Side-chain substitutions in a minibinder against streptococcal DnaA

A histidine projects from a helix at the centre of the site considered here, with a loop arginine to one side and an acidic helix end to the other. The target is the chromosomal replication initiator protein DnaA of Streptococcus, and its partner is a 73-residue minibinder. All structures and outcomes come from computation rather than experiment.

Target sequence: MEGAINDITLIARVKKIKDITIDIAAEAIRARKQDARQILVIPIEKIQTEVGNFYGVSVKEMKGTRRVQNIVLARQVAMYLARELTDNSLPKIGKEFGGKDHTTVIHAHAKIKSLIDEDDNLRLEIEAIKKKIK

Starting binder: SREIRETKAGIRWNNGDIRDYQREVRANQRMVRAGVQPDRARRKIAIYRRLIRMLRGFVRDKETLLAILQALQ

The predicted pose of the binder on its target:
């Protein structure tokens, strides 16, 4: 039993490390396509503050667990921008949002990225927030 | 035990998002039937279904992790 449990734990760790490595490589490629000065200068808390100011959501609410619609939107926009504008890892971004796991960040990024093309108001809001972060 | 609690909470969180997106799919299906911006509504349905598939994958992975963590107790 002990050997089987250790083998399962090792397999799970190897799979998780591989997934994180792929995500890190994808983040590095995106950073090369962006202005490197912006990526290195922008702290996640600045993004949380500016997104929060736009949507009327405090940084404390950003890091919390409330599922009120405007708080969820602001949190997801902030996670999206953290991934687009910084070179922080997915686990680091999740930690800065109150200990959310990296799949929460992946999901938030996918949602916002997909909806920008179908929601002109969302796209314009994100563009306005980016200008204030710069 | 902390890891177990956090994994269970993540599953509940992801399932909440799945339920929310299932409602969005149904709302956009109603828009298609009513002819209200039906092409955009169809594209939104595809987006939300993709997100549901992603979240179901995360739930499945977390359920596997939970089983491993519980076996190590």
């Amino acid at each position: 039993m002990e050997g089987a449990i250790n083998d399962i734990t090792l397999i799970a760790r190897v799979k998780k490390i591989k997934d994180i490595t792929i995500d890190i490589a994808a983040e590095a490629i995106r950073a090369r396509k962006q202005d490197a000065r912006q990526i290195l200068v922008i702290p996640i808390e600045k993004i949380q503050t500016e997104v929060g100011n736009f949507y009327g959501v405090s940084v404390k609410e950003m890091k919390g667990t409330r599922r009120v619609q405007n708080i969820v939107l602001a949190r997801q926009v902030a996670m999206y921008l953290a991934r687009e504008l910084t070179d922080n890892s997915l686990p680091k971004i999740g930690k800065e949002f109150g200990g959310k796991d990296h799949t929460t960040v992946i999901h938030a990024h996918a949602k916002i990225k997909s909806l920008i093309d179908e929601d002109d108001n969302l796209r314009l809001e994100i563009e306005a927030i980016k200008k204030k972060i710069k | 035990s902390r890891e177990i609690r956090e994994t269970k909470a993540g599953i509940r969180w992801n399932n909440g998002d799945i339920r929310d997106y299932q409602r969005e799919v149904r709302a956009n299906q109603r828009m298609v039937r009513a002819g209200v911006q039906p092409d955009r509504a169809r594209r939104k349905i595809a987006i939300y279904r993709r997100l549901i598939r992603m979240l179901r994958g995360f739930v499945r992975d977390k359920e596997t992790l939970l089983a491993i963590l519980q076996a190590l107790q």

Initially, binder helix 1 sets D17 and D20 against target R67, and Y21 against target H107 and K111. Helix 2 runs along the target from D101 to E118. Each mutant is made from, and compared with, the best design so far, called the template.

(1) The predicted affinity of the mutant with D to A at position 20 comes out behind the template's. The helix 1 aspartate forms a salt bridge with target R67, whereas alanine makes no lasting contact. Binder W13 gains a backbone hydrogen bond to that arginine, but binder K62 loses its bond to target T103.

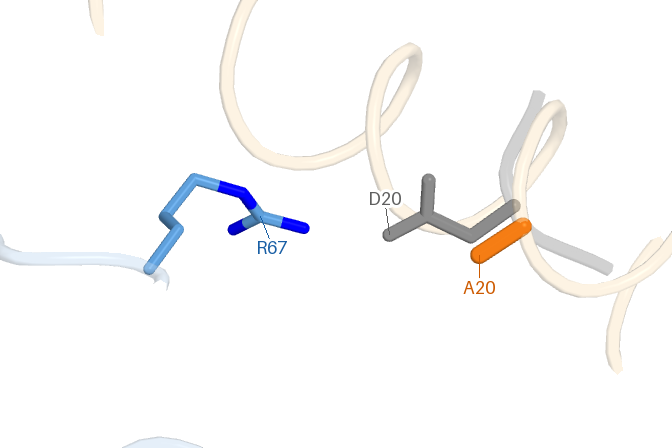
D to A at position 20 beside target R67, with the old side chain gray, the new one orange and target residues blue. Here and below, any dashes link polar atoms that lie close in one sampled model; the discussion ignores those that don't recur across predictions.

(2) Upon substitution of L to R at position 51, the complex is predicted to form far less readily. The helix 2 leucine rests against target A110 and K111, and the mutant cannot be placed reliably. A long cation probably fits poorly in a close-packed spot beside a lysine.

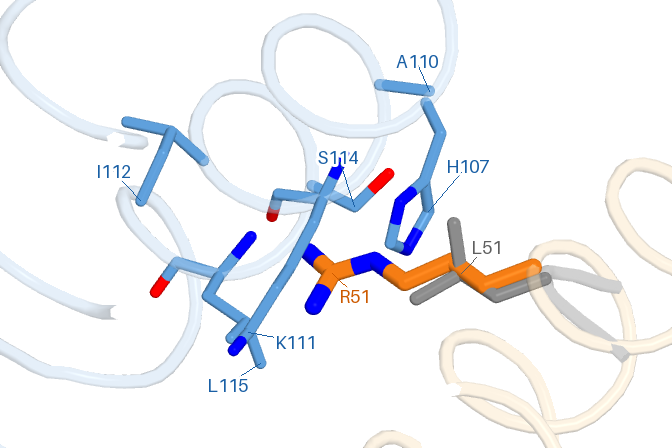
L to R at position 51, overlaid on the template's pose, with target H107, A110, K111 and S114.

(3) The mutant with D to N at position 20 is expected to lose affinity. Asparagine only grazes target R67, and the bond from binder K62 to target T103 again disappears. Since a neutral residue of similar size falls short, as alanine does, the negative charge seems to be what matters.

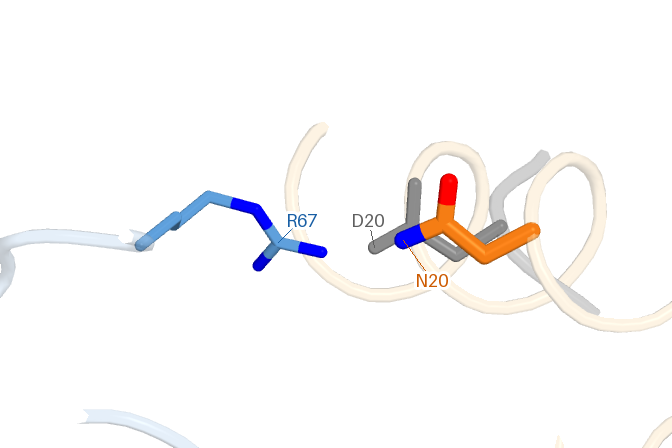
D to N at position 20 beside target R67.

(4) Changing I to K at position 47 greatly weakens the modelled interaction. Isoleucine on helix 2 covers target S114 and L115; lysine instead bonds to the S114 backbone and pairs with target E118, against which binder R43 and K44 no longer pack. The new salt bridge apparently cannot repay the lost packing.

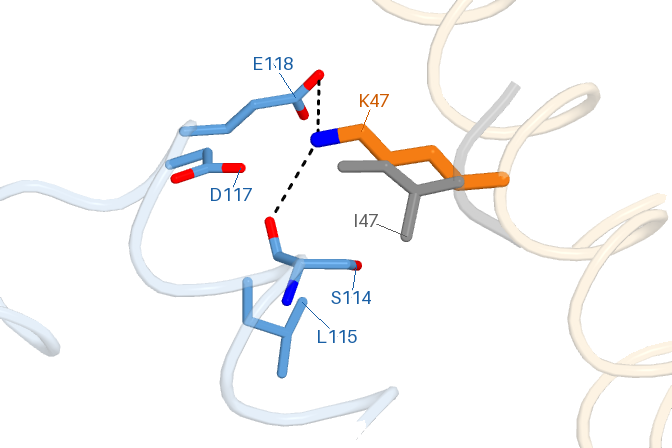
I to K at position 47 with target S114, L115 and E118.

(5) F to E at position 58 is strongly unfavorable for predicted binding. The helix 2 ring lies against target T103 and I106. Glutamate keeps T103 and bonds to target H107, but leaves I106, while binder Y21 loses its own bond to the histidine. A charge here plausibly both sacrifices nonpolar contact and disturbs helix 1's contacts.

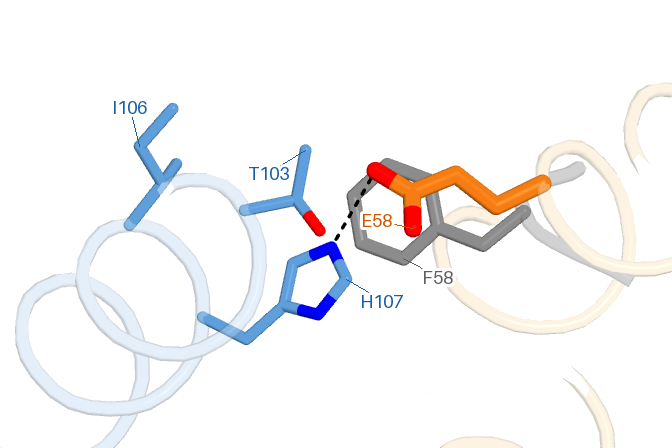
F to E at position 58 with target T103, I106 and H107.

(6) Computed affinity following K to N at position 44 turns out much lower. The helix 2 lysine leans on target E118, and the mutant has no dependable bound arrangement. Asparagine may be too short and polar to supply that packing.

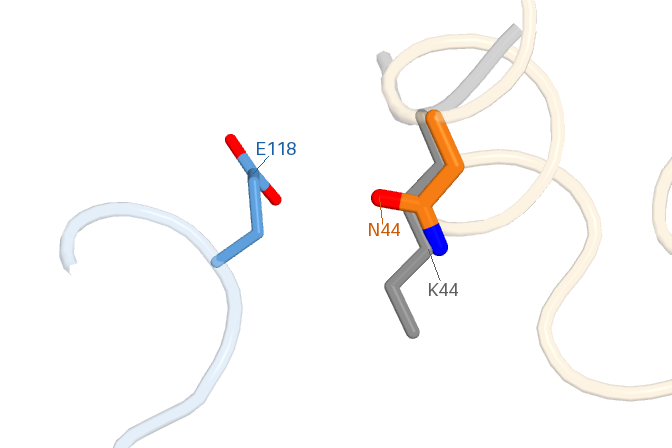
K to N at position 44 beside target E118.

(7) With Y to F at position 21, R to M at position 40 and K to E at position 62, predicted affinity falls far behind the template's. In the template, Y21 hydrogen-bonds to target H107, R40 skims target E118 and D120, and K62 pairs with target D101. The mutant's placement is uncertain. The missing hydroxyl or repulsion from D101 could contribute, but this mutant cannot separate them.

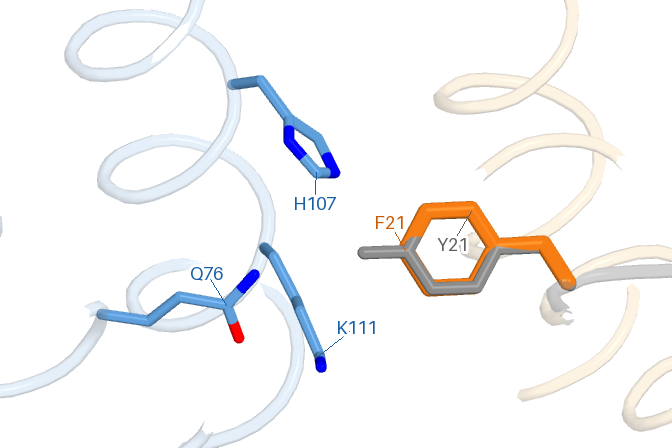
Y to F at position 21, overlaid on the template's pose, with target Q76, H107 and K111.

(8) Upon W to F at position 13, D to E at position 17 and R to E at position 43, the modelled complex forms much less readily. The smaller ring gives up packing on target T65 and R67, and E17 trades a salt bridge with R67 for a hydrogen bond to target H107. Position 43, formerly paired with target E118, now confronts it with a like charge. Repulsion is a plausible cause, though no substitution is isolated.

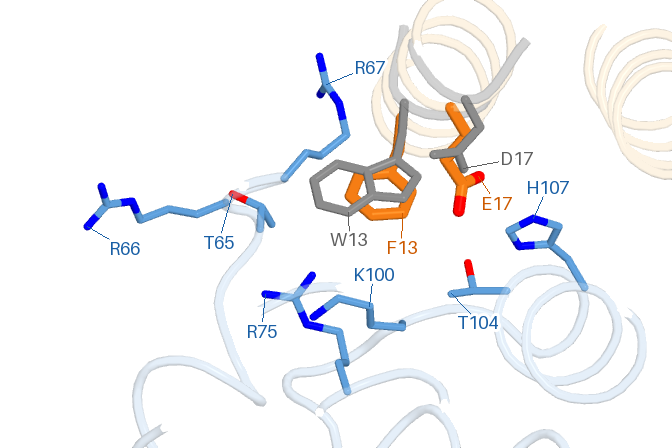
W to F at position 13 and D to E at position 17 with target T65, R67, T104 and H107.

(9) The mutant with D to E at position 17 alone is expected to gain affinity. The longer helix 1 side chain leaves target R67 to pack against and hydrogen-bond with target T104 and H107, and binder W13 also bonds to T104. The added reach seems to outweigh the lost salt bridge, suggesting that the previous mutant suffers from its other substitutions. This design becomes the template.

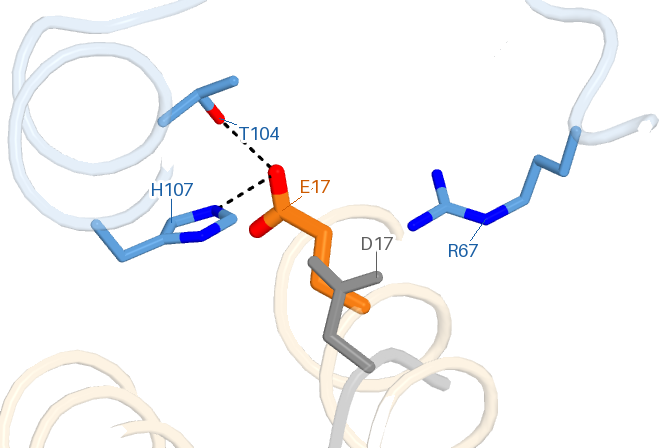
D to E at position 17 with target R67, T104 and H107.

(10) On its own, Y to F at position 21 sharply weakens the predicted interaction. The template's tyrosine bonds to target Q76 and H107 and packs against H107 and K111; with phenylalanine, no trustworthy complex emerges. Only the hydroxyl is removed, so polar bonding appears important here.

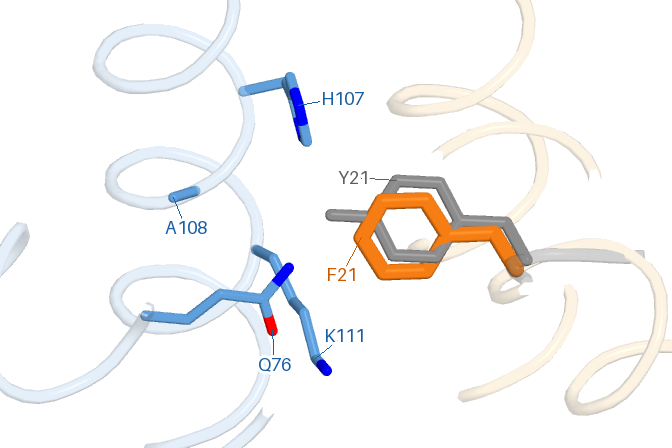
Y to F at position 21, overlaid on the template's pose, with target Q76, H107, A108 and K111.

(11) Together, N to L at position 14, G to A at position 16 and R to A at position 43 are highly unfavorable for computed binding. Beforehand, N14 bonds to target T103, G16 brushes target R67, and R43 pairs with target E118. The mutant cannot be positioned with confidence, so lost polar contacts and crowding near the target loop remain possibilities only.

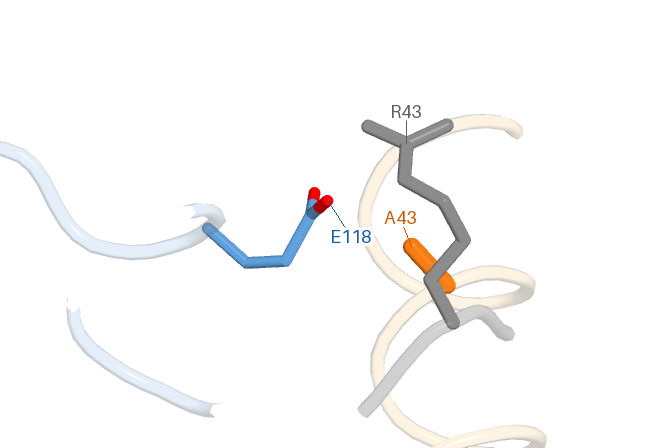
R to A at position 43 beside target E118.

(12) Predicted affinity following K to Y at position 44 turns out higher. In this template lysine touches target L115, whereas tyrosine spans both L115 and E118; binder E24 also gains a bond to target Q69. Considered alongside asparagine, this suggests that the position rewards a large packing surface. Y44 is carried forward.

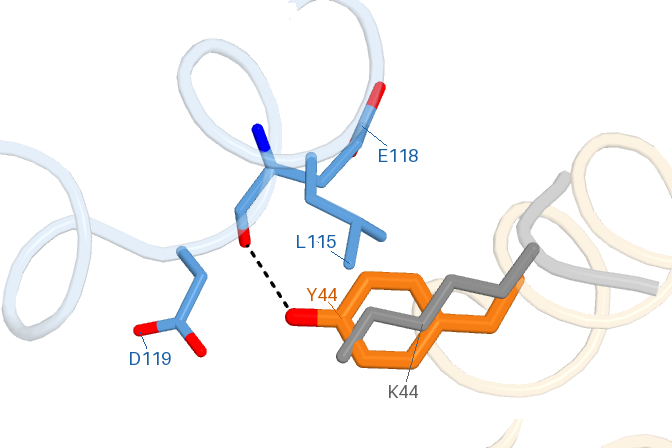
K to Y at position 44 with target L115, E118 and D119.

(13) The computed affinity of the mutant with L to Q at position 65 comes out far behind. Neither side chain at this helix 2 position holds a stable target contact, so direct contacts do not explain the result. Binder W13 and N14 lose their bonds to target T104 and T103, respectively, which may reflect a shift within the binder's fold.

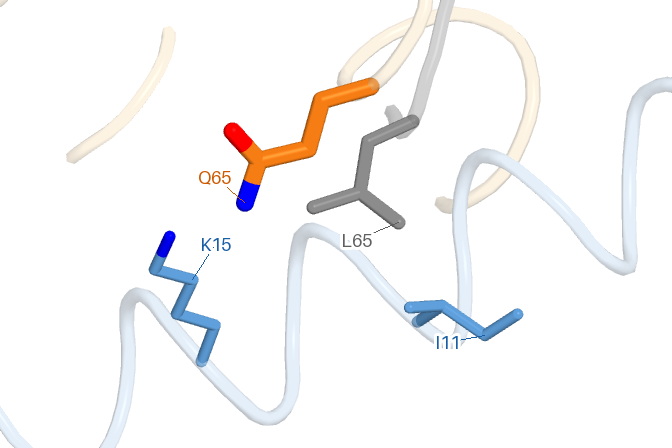
L to Q at position 65 with target I11 and K15.

(14) Upon E to D at position 17, Y to D at position 21 and Y to N at position 48, the complex is predicted to form more readily. D17 releases target H107, keeps target T104 and regains the salt bridge with target R67. D21 preserves the tyrosine's hydrogen bond to H107 and pairs with target K111, to which N48 on helix 2 now bonds in place of ring packing. Polar partners seem to suit this lysine, although the credit belongs to the set. All three enter the template.

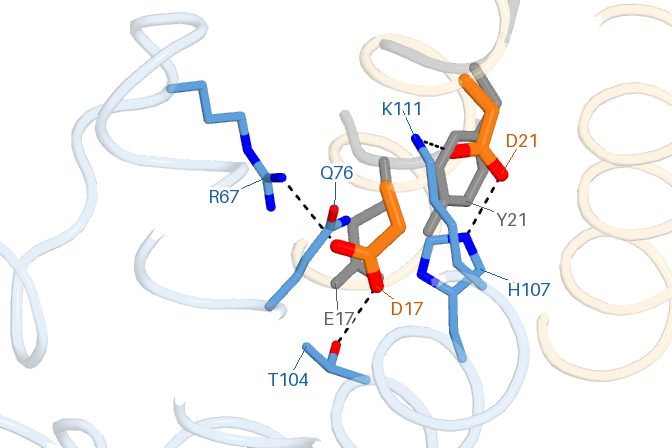
E to D at position 17 and Y to D at position 21 with target R67, T104, H107 and K111.

(15) The mutant with F to L at position 58 is expected to keep roughly the template's affinity. Leucine retains target T103 but not I106. Glutamate also loses I106, so its penalty more likely stems from its charge than from that missing contact. The template keeps phenylalanine.

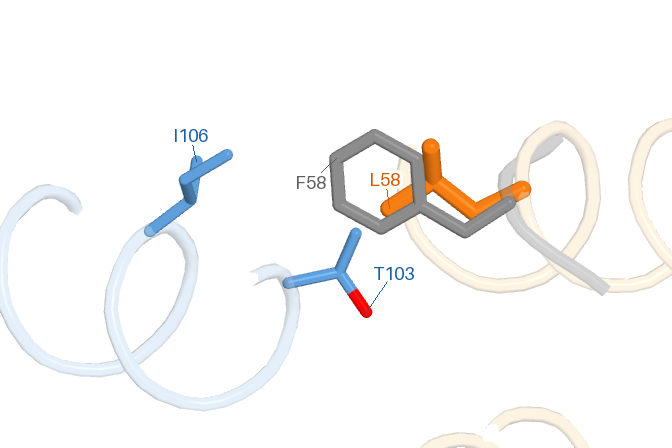
F to L at position 58 with target T103 and I106.

(16) Changing R to K at position 40 leaves the predicted interaction about as strong. The helix 2 arginine lies against target E118 and D119, while lysine contacts only D119 but forms a salt bridge with it. Either cation appears to suit this acidic edge, and the template is unchanged.

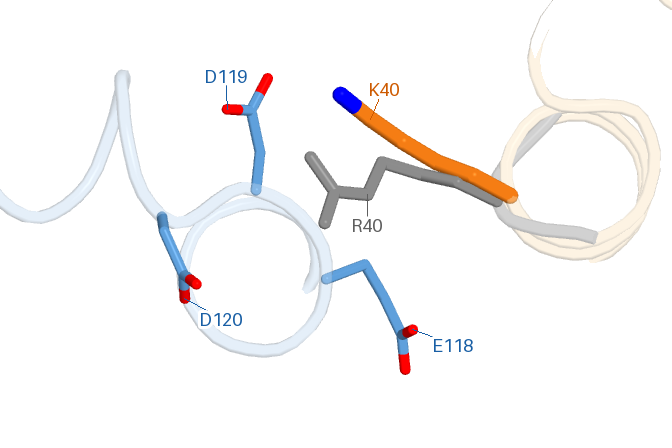
R to K at position 40 with target E118, D119 and D120.

The best design is mutant 14, whose modelled interface is confident and whose predicted binding far exceeds that of the starting binder. It carries Y to D at position 21, K to Y at position 44 and Y to N at position 48, with position 17 back at aspartate.

Final binder: SREIRETKAGIRWNNGDIRDDQREVRANQRMVRAGVQPDRARRYIAINRRLIRMLRGFVRDKETLLAILQALQ

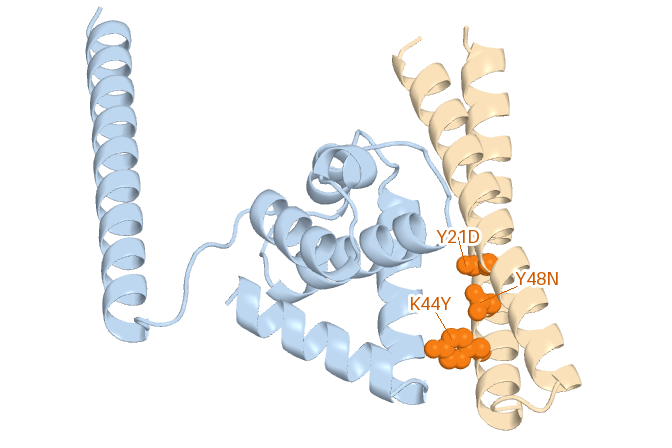
The final complex, with the target pale blue, the binder pale orange and side chains that differ from the start as orange spheres.

Against this target, the predictions favor an acidic face on binder helix 1. Position 20 needs a negative charge for target R67, and position 17 suits an acid that reaches target T104: glutamate does better in the starting background, while aspartate serves alongside binder D21 and N48. Position 21 appears to need a hydrogen-bonding group for target H107, and in the best design it joins position 48 in giving target K111 polar partners.

On helix 2, the predictions favor nonpolar side chains at positions 47, 51 and 58, along the target helix from T103 to L115, and a broad one such as tyrosine at 44. The best design also keeps cations at 40, 43 and 62, facing target D119, E118 and D101. The changes to avoid are charges in the nonpolar strip, a neutral residue at 20, phenylalanine at 21, a short amide at 44, and glutamine in place of binder L65, even though that leucine makes no steady contact with the target.